# Mutating an antibody Fv against CpcD

The target, CpcD from Cyanophyceae: MISSFQATDAKSEVIHPLEHPAPEIQPHQETVRITVTSSPEGVKAVIHDLHSRRFAEANDWCPPVPTGKVGEVMTVLMKRVWID

The starting antibody Fv: VH: EVKLHQSGAELVNPGASVKISCKAPGYLSLSPYFEWVKQRPGHGLEWIGEIRTDKGTTNYNEKFKDKATFTADTSSNTAYMQLSSLTSDDSAVYYCAKGIKEYWGQGTTVTVSS VL: DIELTQSPSSMYASLGERVTITCKASQDIDNELNWFQQKPGKSPKTLIYHADELADGVPSRFSGSGSGQDYSLIISSLEFEDMGIYYCLQMDDKPFTFGGGTKLELK

In silico complex, binder last:
Amino acid sequence: MISSFQATDAKSEVIHPLEHPAPEIQPHQETVRITVTSSPEGVKAVIHDLHSRRFAEANDWCPPVPTGKVGEVMTVLMKRVWID
Amino acid sequence: EVKLHQSGAELVNPGASVKISCKAPGYLSLSPYFEWVKQRPGHGLEWIGEIRTDKGTTNYNEKFKDKATFTADTSSNTAYMQLSSLTSDDSAVYYCAKGIKEYWGQGTTVTVSS
Amino acid sequence: DIELTQSPSSMYASLGERVTITCKASQDIDNELNWFQQKPGKSPKTLIYHADELADGVPSRFSGSGSGQDYSLIISSLEFEDMGIYYCLQMDDKPFTFGGGTKLELK
């Protein structure tokens, strides 16, 4: 099961005409923030499933914190991913 | 067919060391794990251990703890396995795999001369 | 260490035949079982992961089943290209361990 990904790419940024973006796309790494928001049981289930898929370890996630809604917690993982 | 790329075959003297490389295209898997596997005729497949390249942490099969050393270069998405104090028992084909579920290298044959 | 016992160690089968290969673990491995095919001179190729999830690009005649300690790889209708050696692997507890292999040959 794939978790939602949030990218912070700024598509509307002004590009300087004289610098020509690199004509070839090279693979590079970016840091992605992944959040899971659910009941404590739901967060645990997602973390367990991602562990079994060799995606991340349970300790890679911050300790879950309450969101302010009754019965709801959230956690975060910072993960480096390759972008082509 | 997409594969991990391993360094070439090695013919070495007893007591020497060898270092095998394994390079993966970064876009193939979100798993940070590289797995190492040994295959000898008559002994099947043996898991040597793993390295997670994002943190550099390693897990070794106790059987290979004094034989194998894992390192990695995260910027090139390359894992390395050094085999030390080689004997004839170390002659084998060595595979790397990404997450051991998805992609395998082509194998690196190590032959320890008698 | 978790021991995996594959059965049979070798077998002959005819084209079109249904083939079943089994893998028994010495303890419950919670469906953390993968299946691989290895053809002569080639590296292993993943067929099934998590007991029953078919890997990308693997023909649908392959399937996996089982739970707990008992797992099976099934080829619904054998084709010539399916000859080779099949291995199971558990990834529930370290060290990860392979079964002894099953050599599948055409009758």
């Amino acid at each position: 099961m794939i978790s939602s990904f949030q990218a912070t790419d700024a598509k509307s940024e002004v590009i300087h005409p004289l610098e020509h973006p690199a004509p070839e796309i090279q693979p590079h790494q970016e840091t992605v923030r992944i959040t899971v928001t659910s009941s404590p049981e739901g967060v645990k289930a997602v973390i367990h499933d991602l562990h079994s898929r060799r995606f991340a370890e349970a300790n890679d996630w911050c300790p879950p914190v309450p969101t302010g809604k009754v019965g709801e917690v959230m956690t975060v993982l910072m993960k480096r991913v390759w972008i082509d | 067919e997409v594969k991990l790329h391993q360094s070439g075959a090695e013919l070495v003297n007893p007591g020497a060391s060898v270092k095998i490389s394994c390079k993966a295209p970064g876009y193939l898997s979100l798993s940070p794990y590289f797995e190492w596997v040994k295959q000898r005729p008559g002994h099947g497949l043996e898991w040597i251990g793993e390295i997670r390249t994002d943190k550099g942490t390693t897990n070794y099969n106790e059987k290979f703890k004094d034989k194998a050393t894992f390192t990695a270069d995260t910027s090139s998405n390359t894992a390395y396995m050094q085999l030390s104090s080689l004997t004839s028992d170390d002659s084998a084909v060595y595979y790397c795999a990404k997450g051991i579920k998805e992609y395998w290298g082509q194998g690196t044959t190590v032959t320890v001369s008698s | 260490d978790i021991e995996l016992t594959q059965s049979p160690s070798s077998m002959y089968a005819s084209l079109g035949e249904r083939v079943t290969i089994t893998c028994k673990a010495s303890q419950d491995i919670d469906n953390e079982l993968n299946w691989f095919q290895q053809k002569p001179g080639k590296s292993p190729k993943t067929l099934i992961y998590h007991a029953d999830e078919l890997a990308d690009g693997v023909p649908s005649r392959f399937s996996g089943s089982g739970s707990g300690q008992d797992y099976s790889l099934i080829i619904s209708s054998l084709e010539f290209e399916d000859m080779g050696i099949y291995y199971c692997l558990q990834m529930d507890d370290k060290p990860f361990t392979f079964g002894g292999g099953t050599k599948l040959e055409l009758k």

The Fv sat on a site formed by helical Ser52, Arg53 and Asp60, loop residues Arg54, Phe55 and Glu57, and strand residues Lys79, Val81 and Trp82. Binder residues carry H: or L: for the heavy or light chain and are numbered sequentially along each chain; target residues have no prefix. Every structure and every change in binding was predicted by computation, and none was checked by measurement.

## L:F96L

In CDR-L3, L:Phe96 packed against Arg54. Here L:F96L was predicted to lower binding, so the starting design remained the current lead. The candidate could not be placed reliably on the target. A flat ring probably supported the arginine better than a smaller, branched leucine could.

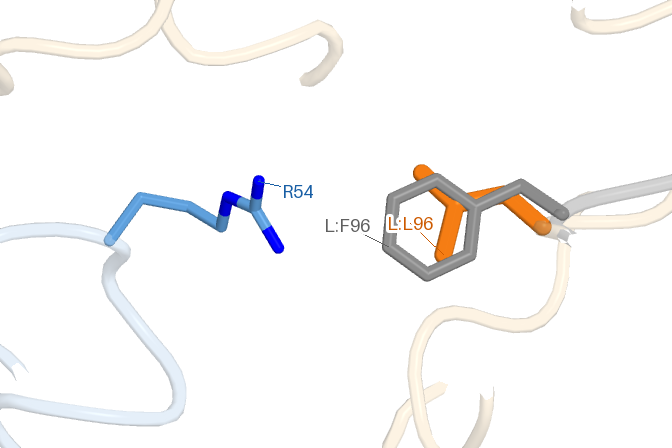
L:F96L beside Arg54, with the old side chain in gray, the new one in orange and the target in blue. Throughout, dashed lines are the polar contacts of just the one model drawn; a bond that most other predictions lack is treated as absent in the text.

## H:E50Q

H:Glu50, in CDR-H2, formed a salt bridge with Arg54. The computed outcome of H:E50Q for engagement of the target was a loss, and no dependable binding geometry emerged. Glutamine keeps the size of glutamate without its charge, which suggested that the charge mattered.

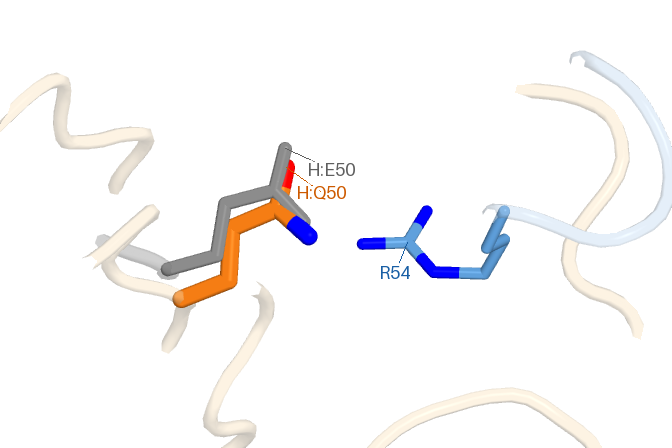
H:E50Q near Arg54.

## H:Y33F

H:Tyr33, in CDR-H1, lay against Arg54 and hydrogen-bonded to Glu57. With H:Y33F, predicted binding improved, and this candidate became the current lead. The ring now packed on both residues, while H:Arg52 gained a salt bridge to Glu57 and H:Tyr27 met Asp84. Removing the hydroxyl may have freed Glu57 for a charged partner.

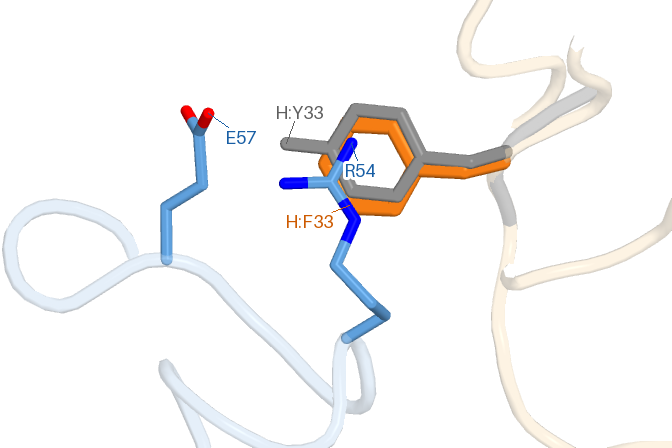
H:Y33F with Arg54 and Glu57.

## H:Y27F

H:Tyr27, also in CDR-H1, rested on Asp84 at the target's C-terminus. Following H:Y27F, modelled binding was essentially unaltered, and the tyrosine stayed. Phenylalanine made the same contact, so the hydroxyl seemed to contribute little.

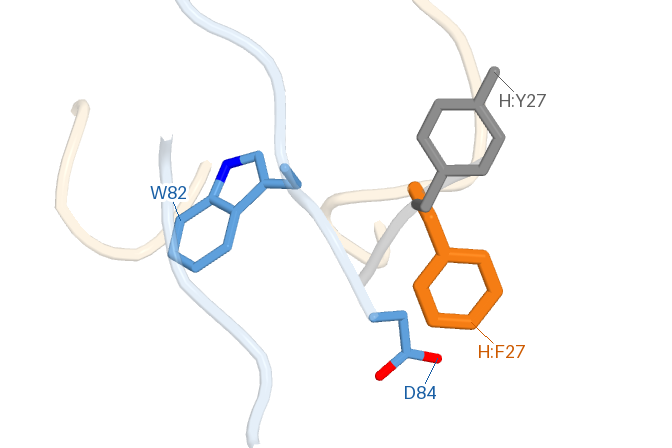
H:Y27F with Trp82 and Asp84.

## H:R52Y

From CDR-H2, H:Arg52 made salt bridges to both Glu57 and Asp60. The prediction for H:R52Y was a sharp reduction in binding. The complex had no trustworthy arrangement, plausibly because a neutral ring could not replace a positive charge between two carboxylates.

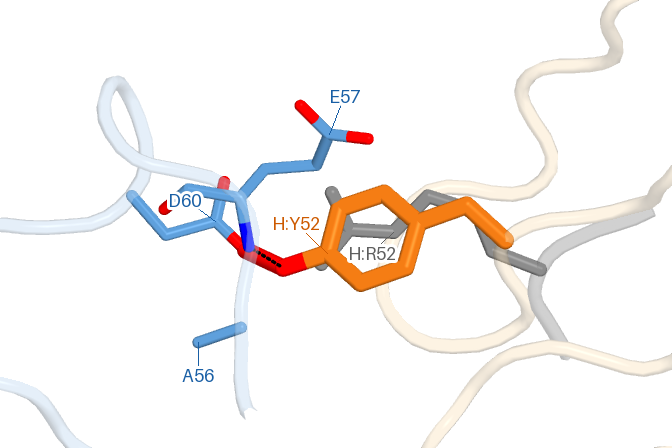
H:R52Y with Ala56, Glu57 and Asp60.

## L:Y49F

The framework residue L:Tyr49 only grazed Arg53. Against the current lead, L:Y49F was predicted to leave binding about the same, and it was not kept. The new ring was just as peripheral, which probably explained the indifference, although H:Lys101 now lay near the like-charged Arg53.

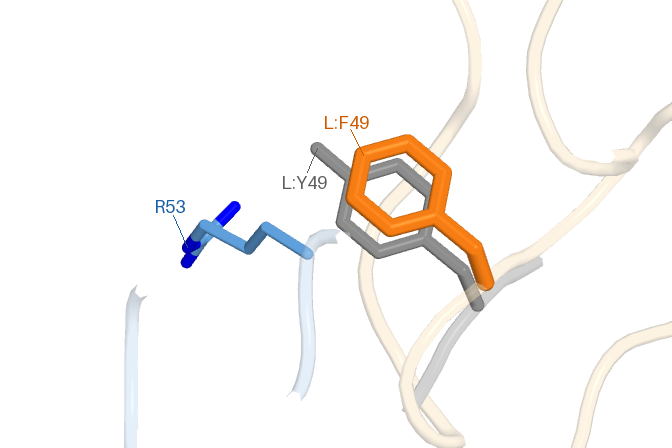
L:Y49F near Arg53.

## L:A55G

L:Ala55, in CDR-L2, had no lasting contact with the target. Here L:A55G kept predicted binding roughly steady, and the lead did not change. Glycine made no stable contact either, as one might expect away from the interface.

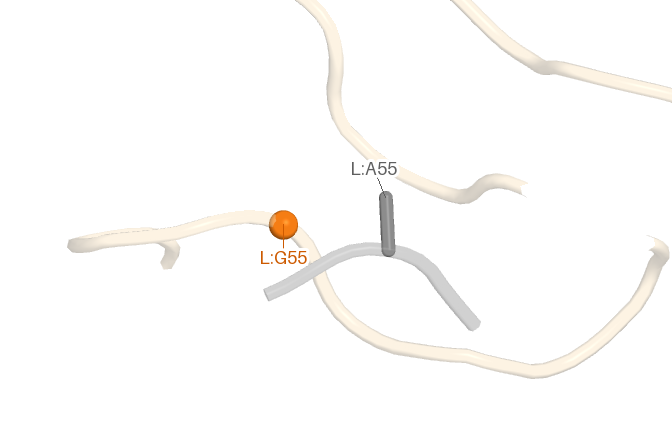
L:A55G, with no target residue close enough to draw.

## H:F33T

H:Phe33 packed on Arg54 and Glu57. The predicted outcome of H:F33T was a large loss, and the candidate's position on CpcD was uncertain. A short, branched threonine presumably could not cover the surface that either aromatic ring had.

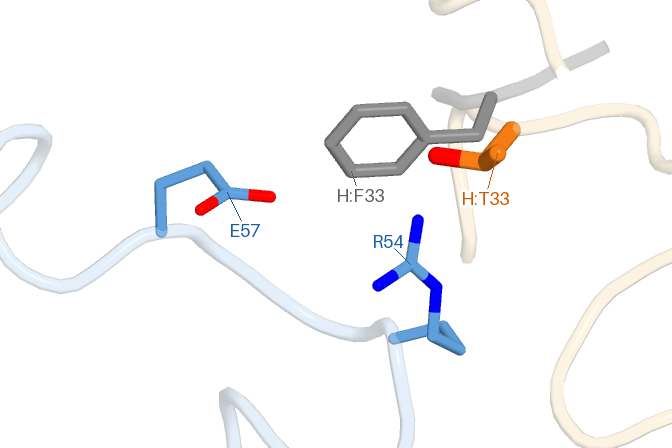
H:F33T with Arg54 and Glu57.

## L:E53R

In CDR-L2, L:Glu53 formed a salt bridge with the target's Arg53. With L:E53R, modelled binding weakened, and the glutamate stayed. The new arginine sat close to Arg53, so an attraction had apparently become a repulsion.

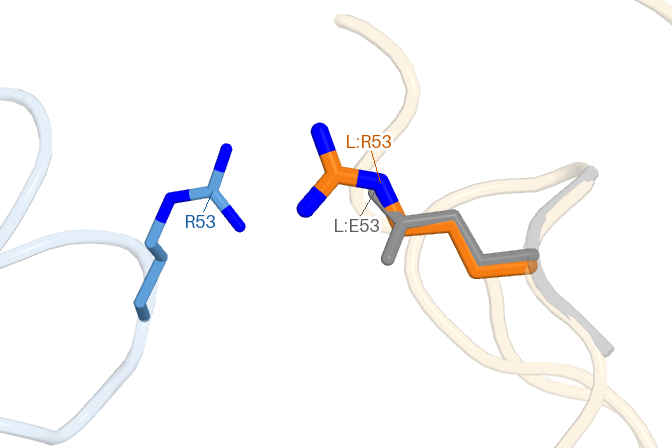
L:E53R beside target Arg53, with the old binder laid onto the new pose.

## H:F33G

This mutation removed the side chain of H:Phe33, which lay against Arg54 and Glu57. Following H:F33G, computed binding was greatly reduced, and no convincing complex was found. Glycine may also have loosened the loop, but alongside threonine it pointed to a need for the ring.

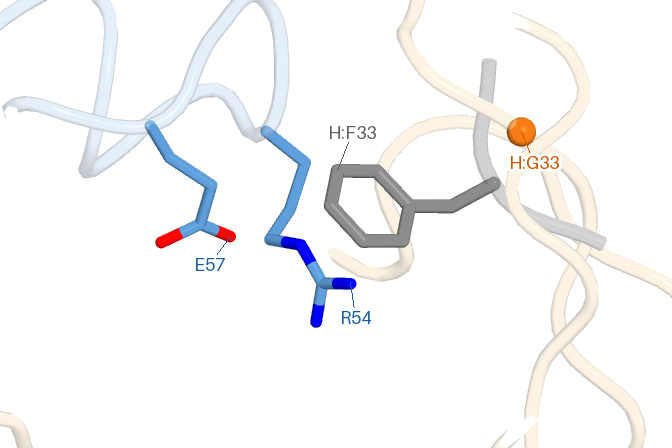
H:F33G with Arg54 and Glu57.

## H:E35D

H:Glu35, in CDR-H1, was the other acid paired with Arg54. The predicted call on H:E35D was enhanced binding, and it joined H:Y33F in the current lead. Aspartate kept the salt bridge, and H:Lys101 recovered a hydrogen bond to the Ser52 backbone seen in the starting design. One methylene fewer may have given the arginine a better fit, though the contacts did not establish that.

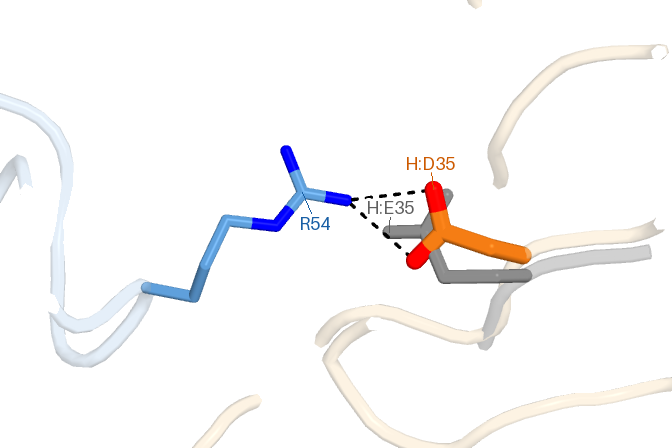
H:E35D near Arg54.

## H:E50R

H:Glu50 still held its salt bridge to Arg54. Against the current lead, H:E50R was predicted to make a far poorer binder. No pose could be assigned with confidence. Reversing the charge cost more than neutralizing it had in the earlier background, consistent with repulsion from Arg54.

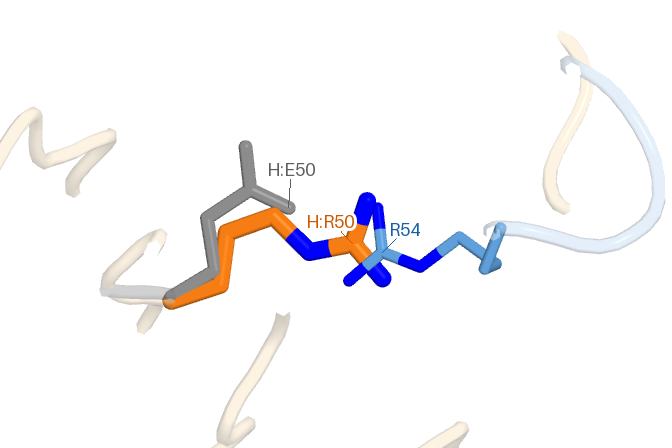
H:E50R near Arg54, with the variant laid onto the earlier design's pose.

## L:H50T

L:His50, in CDR-L2, hydrogen-bonded to the Ser52 backbone and packed on Ser52 and Arg53. Here L:H50T left predicted binding about level, and the histidine was retained. Threonine made no persistent contact, so those interactions seemed worth less than they looked.

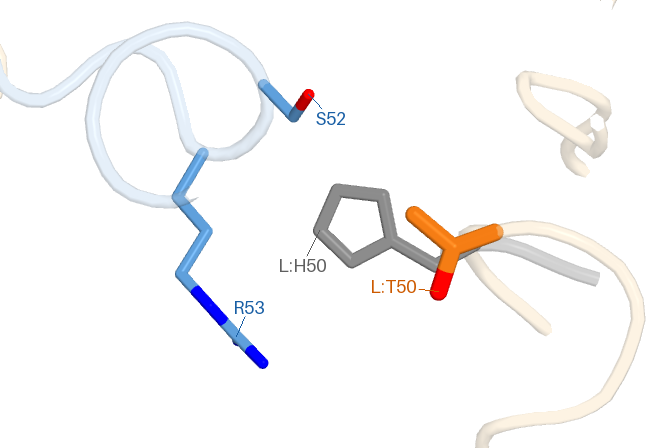
L:H50T with Ser52 and Arg53.

## H:E50W

This candidate put a large aromatic in place of H:Glu50, the salt-bridge partner of Arg54. The modelled outcome of H:E50W was a loss. Tryptophan only brushed Arg54, and both L:Phe96 and L:Lys94 lost contact with that residue. Its bulk may have disturbed the pocket, but what all three unsuccessful replacements shared was the missing negative charge.

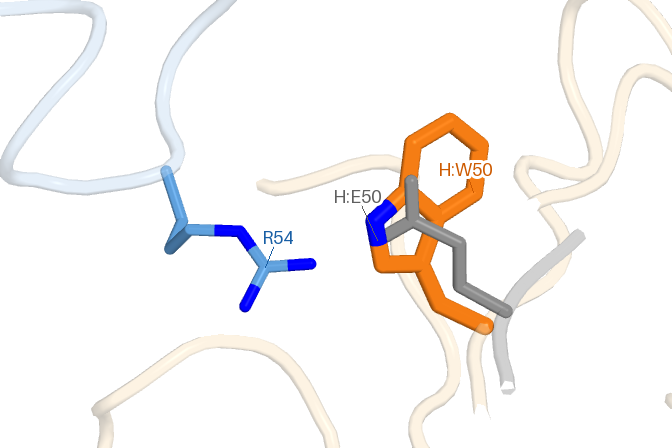
H:E50W near Arg54.

## H:K101F

H:Lys101, in CDR-H3, hydrogen-bonded to the Ser52 backbone. With H:K101F, predicted binding improved, and the mutation was added to the current lead.

The phenylalanine itself made only glancing contact with Arg54. Its neighbors did more: H:Gly99 gained a backbone hydrogen bond to Arg54, and H:Ile100 packed on Arg53 and Arg54. Meanwhile Ser52 lost a hydrogen bond from L:Glu32 and its packing with L:His50. Removing a positive charge near two arginines may have let CDR-H3 settle against them.

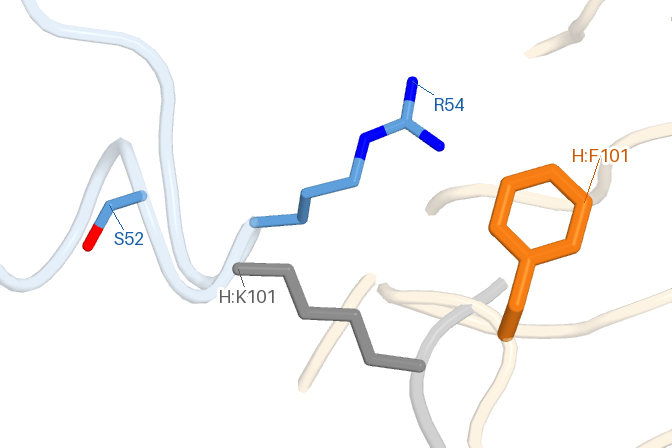
H:K101F with Ser52 and Arg54.

## H:S31G

H:Ser31, in CDR-H1, packed on Arg54 and hydrogen-bonded to its backbone. Following H:S31G, computed binding was reduced, and the serine stayed.

Glycine scarcely reached Arg54, and H:Asn77 lost its packing on Trp82. H:Ser29 gained a hydrogen bond to the Trp82 backbone, H:Leu30 packed on Lys79, and L:His50 returned to pack on Ser52. These gains apparently did not make up for the looser hold on Arg54.

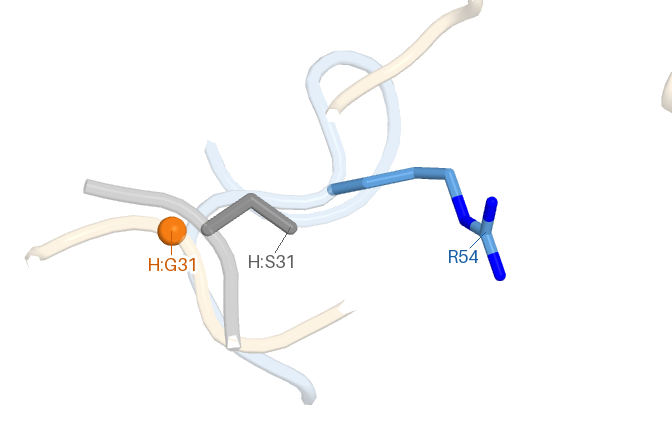
H:S31G near Arg54.

## L:E53W

L:Glu53 was still paired with the target's Arg53. The prediction for L:E53W was reduced binding, and it was not adopted. Tryptophan packed on the arginine, and L:Glu32 regained its hydrogen bond to Ser52. As with L:E53R, losing the salt bridge was the likely cost, and aromatic packing did not repay it.

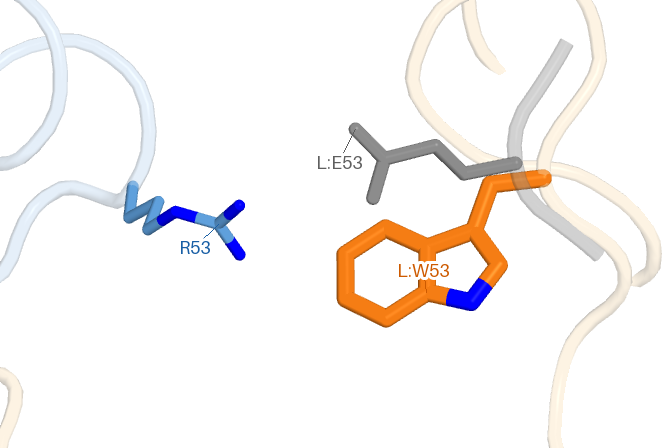
L:E53W beside target Arg53.

## The final design

The best design carried H:Y33F, H:E35D and H:K101F: VH: EVKLHQSGAELVNPGASVKISCKAPGYLSLSPFFDWVKQRPGHGLEWIGEIRTDKGTTNYNEKFKDKATFTADTSSNTAYMQLSSLTSDDSAVYYCAKGIFEYWGQGTTVTVSS VL: DIELTQSPSSMYASLGERVTITCKASQDIDNELNWFQQKPGKSPKTLIYHADELADGVPSRFSGSGSGQDYSLIISSLEFEDMGIYYCLQMDDKPFTFGGGTKLELK

It was predicted to bind far better than the starting Fv, although its modelled interface was only moderately certain. The salt bridge between H:Arg52 and Glu57 was no longer evident, and L:Lys94 still lay near the like-charged Arg54.

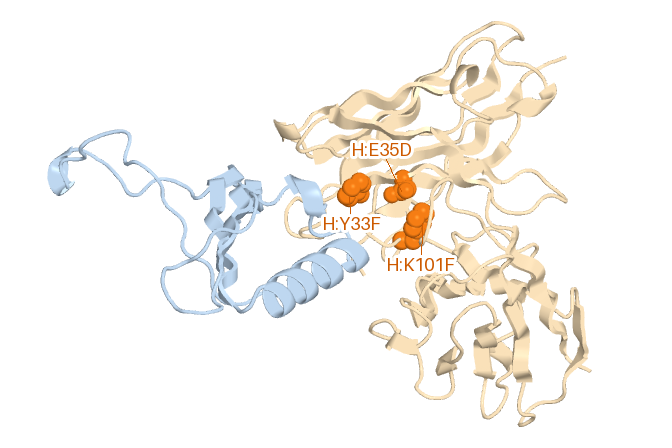
The final complex, with the target in pale blue, the binder in pale orange and the mutated side chains as orange spheres.

## What CpcD wants from a binder

Above all, the predictions favored a pocket for Arg54 that combined negative charge with packing. That meant glutamate at H:50, aspartate rather than glutamate at H:35, and rings at H:33 and L:96, with phenylalanine preferred to tyrosine at H:33. H:Ser31 held the arginine's backbone, while H:Gly99 and H:Ile100 closed in once H:101 was phenylalanine instead of lysine.

On either side, the models favored complementary charges: glutamate at L:53 for Arg53, and arginine at H:52 facing Glu57 and Asp60. H:Lys55 on Asp60, H:Leu30 on Phe55 and Val81, L:Met91 on Arg54 and H:Asn77 on Trp82 completed the interface, but were never varied. Positions H:27, L:49, L:50 and L:55 each tolerated the one substitution tried.

The predictions argued against shrinking the side chains at H:31, H:33 or L:96, neutralizing or reversing the acids at H:50 and L:53, and trading the salt bridges at H:50, H:52 or L:53 for aromatic bulk.